Antibody replacements against a Chloroflexota DUF951 domain-containing protein

Target, the DUF951 domain-containing protein: MSDIRVSRSKGPVALYLDDIVVLRKPHPCGGDTWRIVRLGADIGLRCVTCSRRVLVARASVERDIKRFVERGPLAPAD

Starting antibody Fv: VH: EVQLVESGGGLVQPGGSLRLSCAASGFTIRTYHIHWVRQAPGKGLEWVGWIIPLIDKTNYADSVKGRFTISADTSKNTAYLQMNSLRAEDTAVYYCAREPSADELKDPGSAALAYWGQGTLVTVSS VL: DIQMTQSPSSLSASVGDRVTITCRASQDIYNFLAWYQQKPGKAPKLLIYSASYLQSGVPSRFSGSGSGTDFTLTISSLQPEDFATYYCQQEYSSSRTFGQGTKVEIK

A model of the two together, with the target as the first chain:
């Protein structure tokens, strides 16, 4: 059972290319599910629904992640 | 290695139906957009549609909306193209294709079609 | 839908020639454009993604340029194995329209 409650980010969360995340704020197309396609100080996100790409400050992404749907191939095993 | 293999093509009369399969190996299809692209004899490439199995979303070209349905069975690692109300102009080689992983690219986020099957021929003839 | 228009529809050139093929989008697609090569009886092969990035295993004589609405594929020195049809495709929107193709014939 997960007892992890994310009330606020305290520091960098490990993000990996091809992670698939649900963000709290949806894209204007109505989709809320995103693939991480770029890492760095800005995170590249690609909307799974409409394919639109955006760059978002890492801190904003870390605060906005509701959950991880799938971890990319380089992410540590569960 | 990533492979895609189409099957199910053949001869069908106008108004008929046919289901194509795209069997994937070397990756799991759940989190990838799987595309269908067709090519009529002597003609160019025409995008047909895609599915992203993770969220069960599809998109279609206007030329096939309402007649074609794309689906996936993740337990069989296979995507499908159900074609109904077939017309002579649907005669084509049908390919399935997959977008790259972000870690395969020097410019991340490309939605290009990096992997293609060999194609399966559908002939709609009266 | 975003319309993709290639020019020319076909061309003939000699081995060693510099060949250019253009692709125009009906709206701004930034750099989200791919180029494919297709030989008769074969599936298409990705050459260029994101307008200018060379796919792994593609010879360096191929290059892509452009952004916005106007894009170019260049073959710097045409080889006999480059006889093929070339397609552009926009990778910007959720629909993935192709150009009509350019057939390159080797003399």

The site is mostly strand, mixing nonpolar target residues (Ile20, Val37, Val69) with charged ones (Asp18, Arg35, Arg46, Arg53, Glu70), and includes a loop spanning Val48 to Cys50. All structures and outcomes here are computed predictions, not measurements. Numbering runs sequentially along each chain, without an antibody numbering scheme. Each candidate is made from and compared with the reference, the best design so far.

Candidate 1. Heavy-chain Ile52 packs against target Val48, and heavy-chain Pro108 against target Val37. What follows from Ile52→Val with Pro108→Arg? Result: The candidate ranks about level, and the reference stays. Val52 keeps the Val48 contact, while Arg108 only grazes Val37. Heavy-chain Thr31 gains a hydrogen bond to target Arg35 but leaves target Glu70, so small gains and losses may cancel.

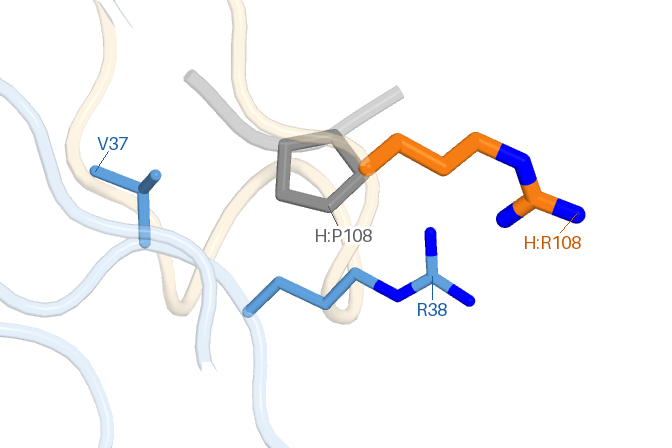
Heavy-chain Pro108→Arg near target Val37 and Arg38, with the old side chain gray, the new one orange and target residues blue. Each close-up shows one of several predicted models, with close polar atoms joined by dashes; the description keeps to bonds found in a majority of the models.

Candidate 2. Heavy-chain Ser101 lightly brushes target Asp18. Does Ser101→Ala matter? Result: It is predicted to boost binding and joins the reference. Ala101 is just as marginal a contact, but heavy-chain Trp50 now packs against target Thr49, light-chain Ser94 hydrogen-bonds to that residue's backbone, and heavy-chain Ile52 eases off target Val48. The benefit may be indirect, through how the loops settle.

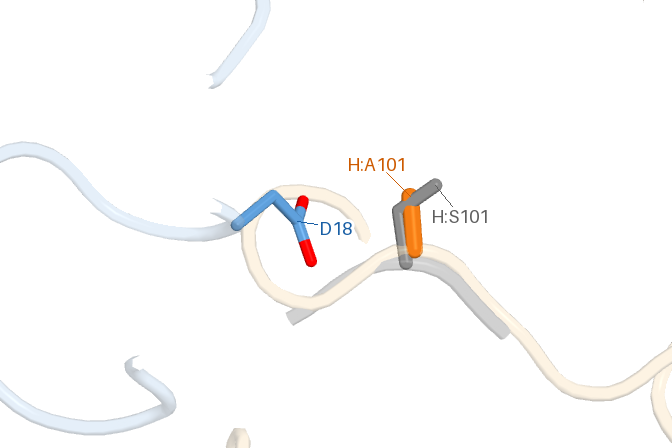
Heavy-chain Ser101→Ala beside target Asp18.

Candidate 3. Heavy-chain Ala102 touches target Leu17 and makes a backbone hydrogen bond to target Asp18. How does Ala102→His fare? Result: Predicted binding is essentially unchanged, and alanine stays. His102 keeps the backbone bond, adds a side-chain bond to Asp18, and packs against Asp18 and target Val37 instead of Leu17. The cost of shielding polar groups from water may offset the new bond.

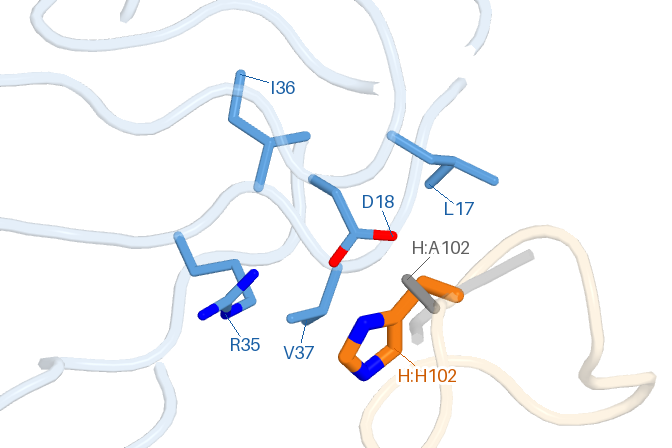
Heavy-chain Ala102→His among target Leu17, Asp18 and Val37.

Candidate 4. Heavy-chain His33 rests against target Val48 and hydrogen-bonds to its backbone. What does His33→Met do? Result: It is strongly disfavored by the calculation and is dropped. No reliable bound arrangement emerges, so new contacts cannot be described. Methionine can pack but cannot reproduce the ring's hydrogen bond, which plausibly helps locate the target loop.

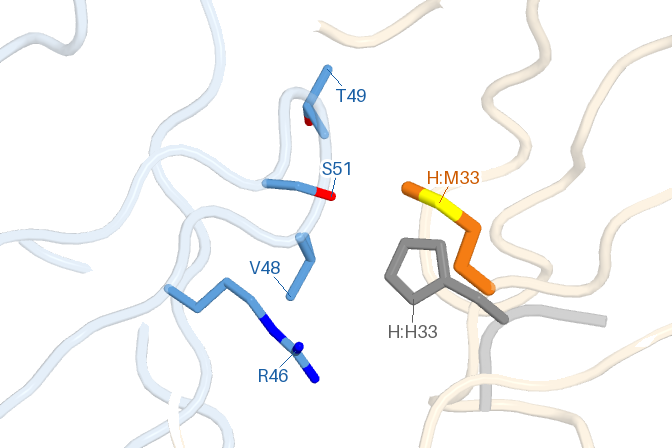
Heavy-chain His33→Met near target Arg46, Val48 and Thr49.

Candidate 5. Heavy-chain Ile55 also lies against target Val48. What is the effect of Ile55→Glu? Result: The candidate ranks far lower, and isoleucine stays. The model cannot place this antibody on the target with confidence. A likely reason is that a carboxylate gives up favorable hydration beside a nonpolar side chain and gets little back.

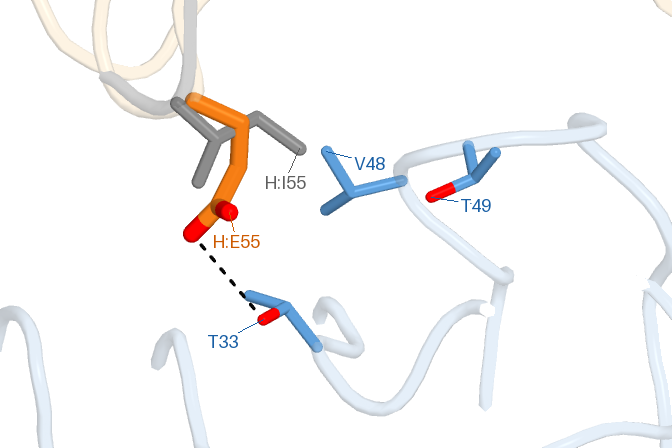
Heavy-chain Ile55→Glu near target Thr33, Val48 and Thr49.

Candidate 6. Heavy-chain Ile52 now only skims target Arg35 and Val48, while light-chain Tyr92 has a backbone hydrogen bond to target Arg53. How do Ile52→Val and Tyr92→Leu fare together? Result: The pair is computed to be unfavorable and is set aside. Val52 packs against Val48, but Leu92 has no lasting target contact, and heavy-chain Trp50 and light-chain Ser94 lose their hold on the target's Thr49–Cys50 segment. Since Val52 appeared in a neutral pair earlier, suspicion falls on Leu92, though neither is tested alone.

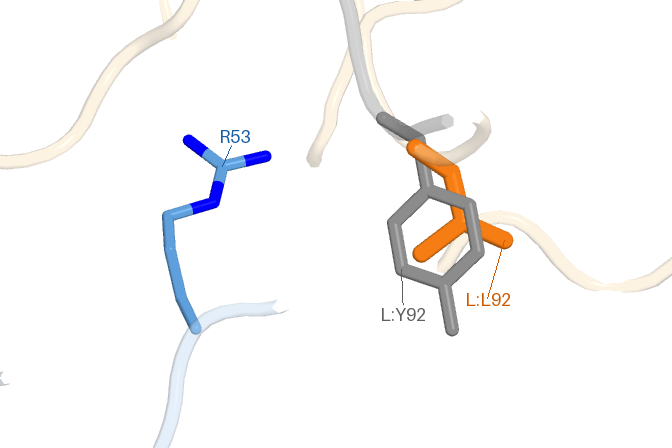
Light-chain Tyr92→Leu beside target Arg53.

Candidate 7. Heavy-chain Ile52 skims target Arg35 and Val48, and heavy-chain Ser110 hardly reaches target Arg46. What comes of Ile52→Leu with Ser110→Gln? Result: The calculation shows no clear preference, so the reference stands. Leu52 packs against Val48 and Gln110 makes a backbone hydrogen bond to Arg46, but heavy-chain Ile55 loses Val48. One aliphatic residue may simply be taking over from another.

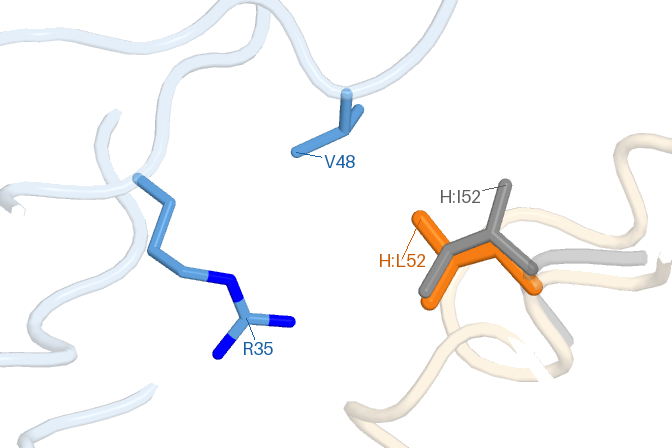
Heavy-chain Ile52→Leu near target Arg35 and Val48.

Candidate 8. Heavy-chain Arg30 forms a salt bridge with target Glu70, and heavy-chain Ala102 touches target Leu17 and bonds through its backbone to target Asp18. What about Arg30→Asn with Ala102→Pro? Result: The combination is predicted to diminish binding and is not kept. Asn30 makes no stable target contact. Pro102 packs against target Leu17, Asp18, Arg35 and Val37, but the backbone bond is gone, consistent with proline's lack of an amide hydrogen. Either lost polar interaction could be responsible.

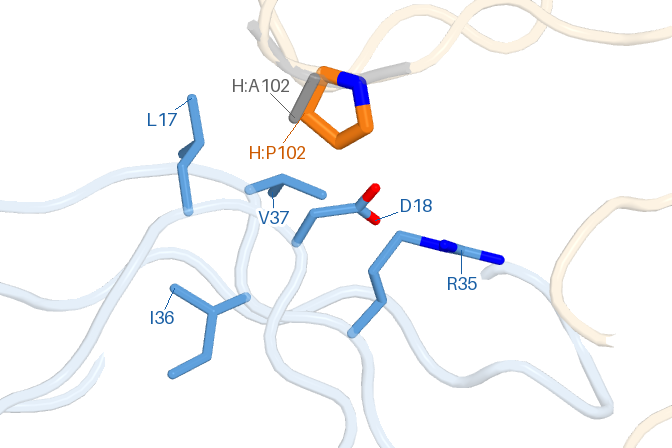
Heavy-chain Ala102→Pro among target Leu17, Asp18, Arg35 and Val37.

Candidate 9. Heavy-chain Gly109 makes a backbone hydrogen bond to target Arg53. What happens with Gly109→Tyr? Result: The replacement is favored by the calculation and enters the reference. Tyr109 keeps that bond, packs against target Val37, Gly44 and Arg53, and hydrogen-bonds to the backbone of target Val54. The ring appears to fill space that glycine leaves empty, with its hydroxyl finding a polar partner.

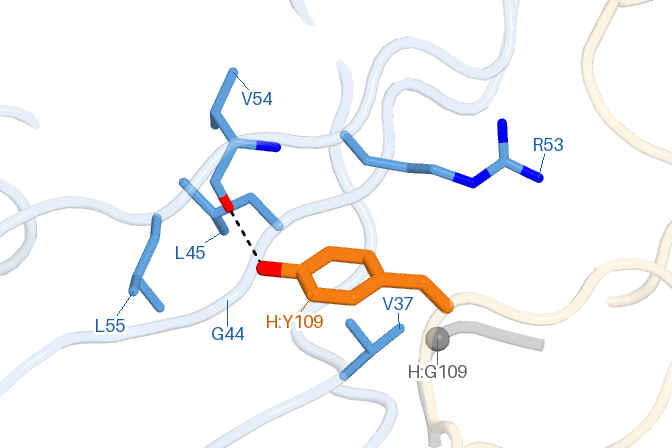
Heavy-chain Gly109→Tyr among target Val37, Gly44, Arg53 and Val54.

Candidate 10. Heavy-chain Tyr109 touches target Val37, Gly44, Arg53 and Val54. How does Tyr109→Glu compare? Result: It ranks lower, and tyrosine stays. Glu109 retains the Val37 contact and the backbone bond to Arg53, but loses the remaining packing and the Val54 bond. No salt bridge with Arg53 appears, suggesting that shape counts for more here than opposite charge.

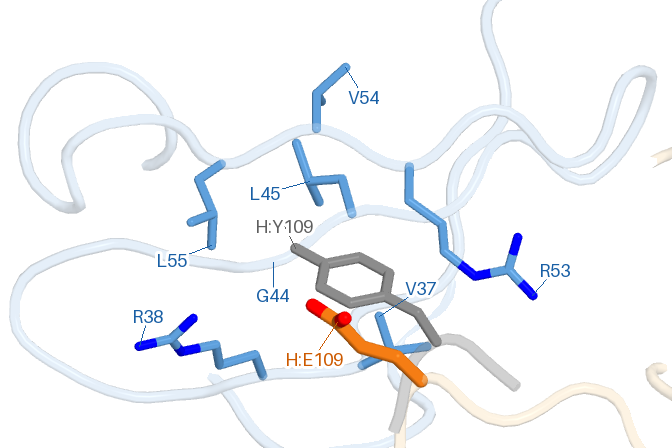
Heavy-chain Tyr109→Glu among target Val37, Gly44, Arg53 and Val54.

Candidate 11. Heavy-chain Pro108 packs against target Val37, and light-chain Phe32 against target Arg53. What do Pro108→Leu and Phe32→Ala do together? Result: They are predicted to diminish binding sharply, and both are discarded. Leu108 contacts target Arg38 instead, and Ala32 scarcely reaches Arg53. Heavy-chain Tyr109 loses target Gly44 and Val54, and light-chain Tyr92 loses its Arg53 bond. Removing the aromatic ring may loosen this whole cluster, but the leucine could contribute too.

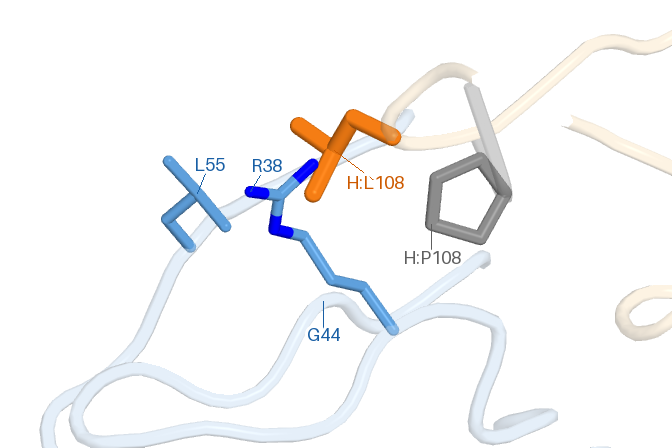
Heavy-chain Pro108→Leu near target Arg38, Gly44 and Leu55, with the old binder laid onto the new pose.

Candidate 12. Heavy-chain Asp103 sits close to target Asp18, which carries the same charge. What is the outcome of Asp103→Ser? Result: It is computed to be unfavorable, so aspartate remains. Ser103 hydrogen-bonds to Asp18 through backbone and side chain, yet heavy-chain Ala102 loses target Leu17, heavy-chain Ile52 loses target Val48, and light-chain Ser94 loses its bond to target Thr49. The local contacts do not explain the outcome; aspartate may help shape its own loop.

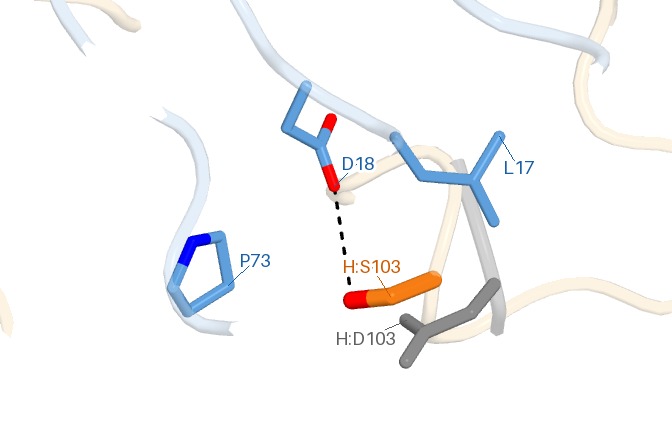
Heavy-chain Asp103→Ser near target Leu17 and Asp18.

Candidate 13. Heavy-chain Thr31 packs against target Ile20 and Glu70 and makes a backbone hydrogen bond to target Arg35. Does Thr31→Ser change anything? Result: The calculation disfavors it, and threonine is retained. Ser31 preserves the Arg35 bond and the Glu70 contact but no longer packs against Ile20. Threonine's methyl group probably supplies that nonpolar contact.

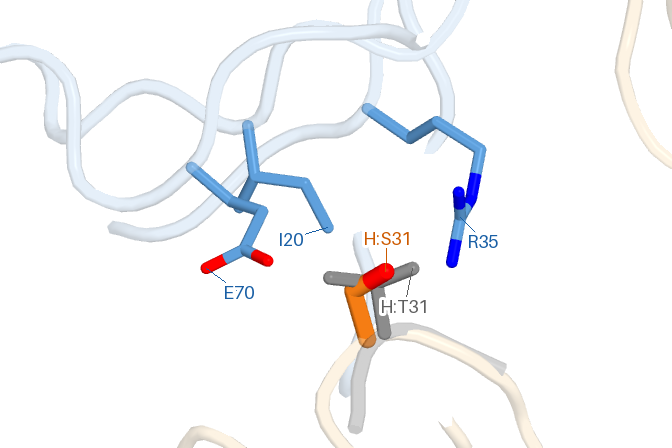
Heavy-chain Thr31→Ser among target Ile20, Arg35 and Glu70.

Candidate 14. Heavy-chain Ala102 now touches target Leu17 and Val37, alongside its backbone bond to target Asp18. Where does Ala102→Leu rank? Result: It ranks lower and is not carried forward. Leu102 packs against all these residues but loses the backbone bond, and heavy-chain Tyr109 loses its bond to target Val54. Size alone is an unlikely explanation, since histidine was tolerated. Histidine kept the Asp18 backbone bond, whereas leucine and proline both forfeit it.

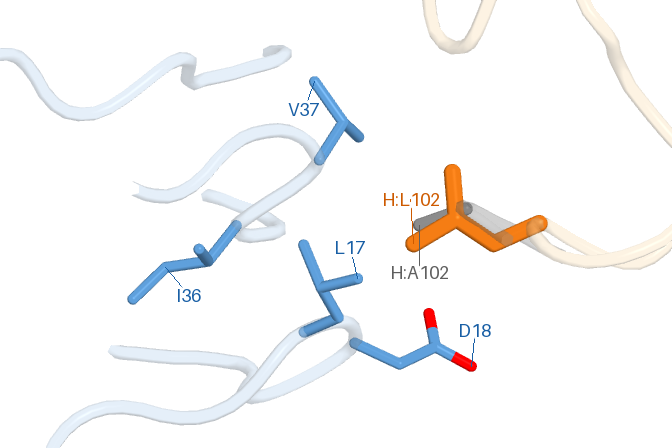
Heavy-chain Ala102→Leu among target Leu17, Asp18 and Val37.

Candidate 15. Heavy-chain Tyr32 just grazes target Arg35, and heavy-chain Leu54 packs against target Ile20 and Val69. What follows from Tyr32→Leu with Leu54→Val? Result: The pair is predicted to boost binding greatly and becomes part of the reference. Leu32 still only grazes Arg35, and heavy-chain Val54 merely brushes target Ile20, Val69 and Glu70. Heavy-chain Ile55 gains target Thr33, while heavy-chain Ile52 and Lys57 lose target Val48 and Thr49, respectively. These contacts do not explain so large a gain. Smaller side chains might let the loops seat better, but neither replacement can be credited alone.

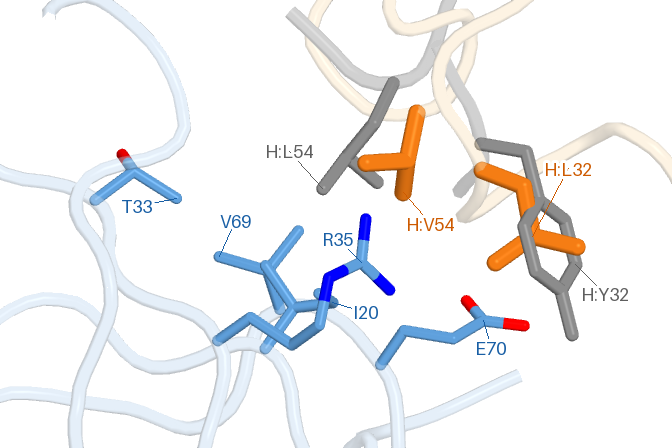
Heavy-chain Leu54→Val and Tyr32→Leu near target Ile20, Thr33, Arg35, Val69 and Glu70.

Candidate 16. Heavy-chain Asp103 lies near target Asp18, and heavy-chain Tyr109 touches target Val37, Gly44, Arg53 and Val54. How do Asp103→Asn and Tyr109→Val fare? Result: The candidate is disfavored by the calculation, leaving the reference unchanged. Asn103 makes a backbone hydrogen bond to Asp18, while Val109 keeps only the Val37 packing and the backbone bond to Arg53. Earlier single replacements of Asp103 and Tyr109 each ranked lower, so both changes may cost something.

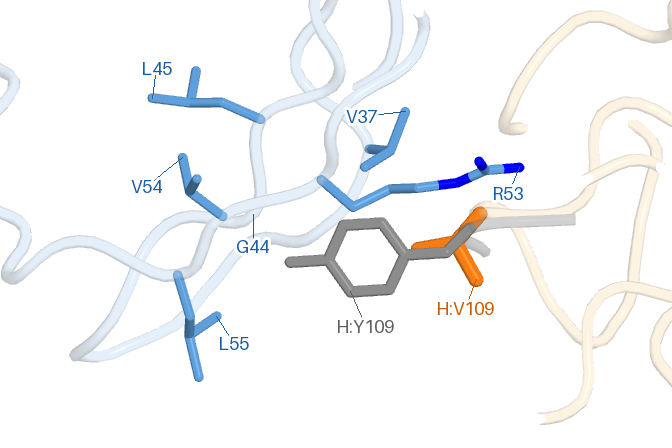
Heavy-chain Tyr109→Val among target Val37, Gly44, Arg53 and Val54.

Candidate 17. Heavy-chain Glu99 forms a salt bridge with target Arg46. What does Glu99→Trp do? Result: It is computed to be highly unfavorable, and glutamate stays. Trp99 packs against Arg46, and heavy-chain Ser110 gains a backbone bond to it, but the salt bridge is lost. With light-chain Arg96 also close to Arg46, the negative charge probably matters more than added packing.

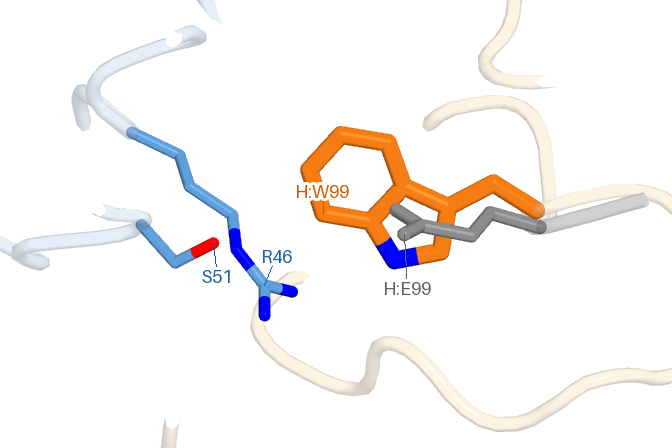
Heavy-chain Glu99→Trp near target Arg46 and Ser51.

The best design is candidate 15, carrying heavy-chain Tyr32→Leu, Leu54→Val, Ser101→Ala and Gly109→Tyr with the light chain unchanged. It ranks far higher than the starting antibody, and its interface is predicted with confidence.

Final sequence: VH: EVQLVESGGGLVQPGGSLRLSCAASGFTIRTLHIHWVRQAPGKGLEWVGWIIPVIDKTNYADSVKGRFTISADTSKNTAYLQMNSLRAEDTAVYYCAREPAADELKDPYSAALAYWGQGTLVTVSS VL: DIQMTQSPSSLSASVGDRVTITCRASQDIYNFLAWYQQKPGKAPKLLIYSASYLQSGVPSRFSGSGSGTDFTLTISSLQPEDFATYYCQQEYSSSRTFGQGTKVEIK

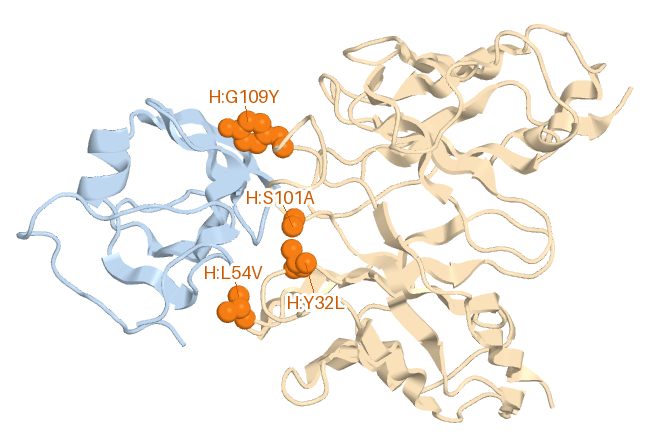
The whole final complex, with the target pale blue, the binder pale orange and side chains that differ from the start as orange spheres.

For this target, the predictions favor an acidic residue at heavy-chain 99 facing target Arg46, histidine at heavy-chain 33 bonding to the target Val48 backbone, and a nonpolar side chain at heavy-chain 55. Replacing these with tryptophan, methionine and glutamate, respectively, brings large computed losses. They also favor tyrosine at heavy-chain 109, spanning target Val37 to the Val54 backbone, threonine at heavy-chain 31 against target Ile20, and a residue at heavy-chain 102 that preserves the backbone bond to target Asp18. Alanine is preferred over serine at heavy-chain 101.

Evidence from paired replacements is less direct. It supports heavy-chain Leu32 with Val54, and keeping heavy-chain Arg30 opposite target Glu70 and light-chain Phe32 and Tyr92 around target Arg53. Heavy-chain 52 appears tolerant of other aliphatic residues. The predictions argue against trading a salt bridge or backbone hydrogen bond for extra packing, and against removing heavy-chain Asp103 merely because it lies near a like charge.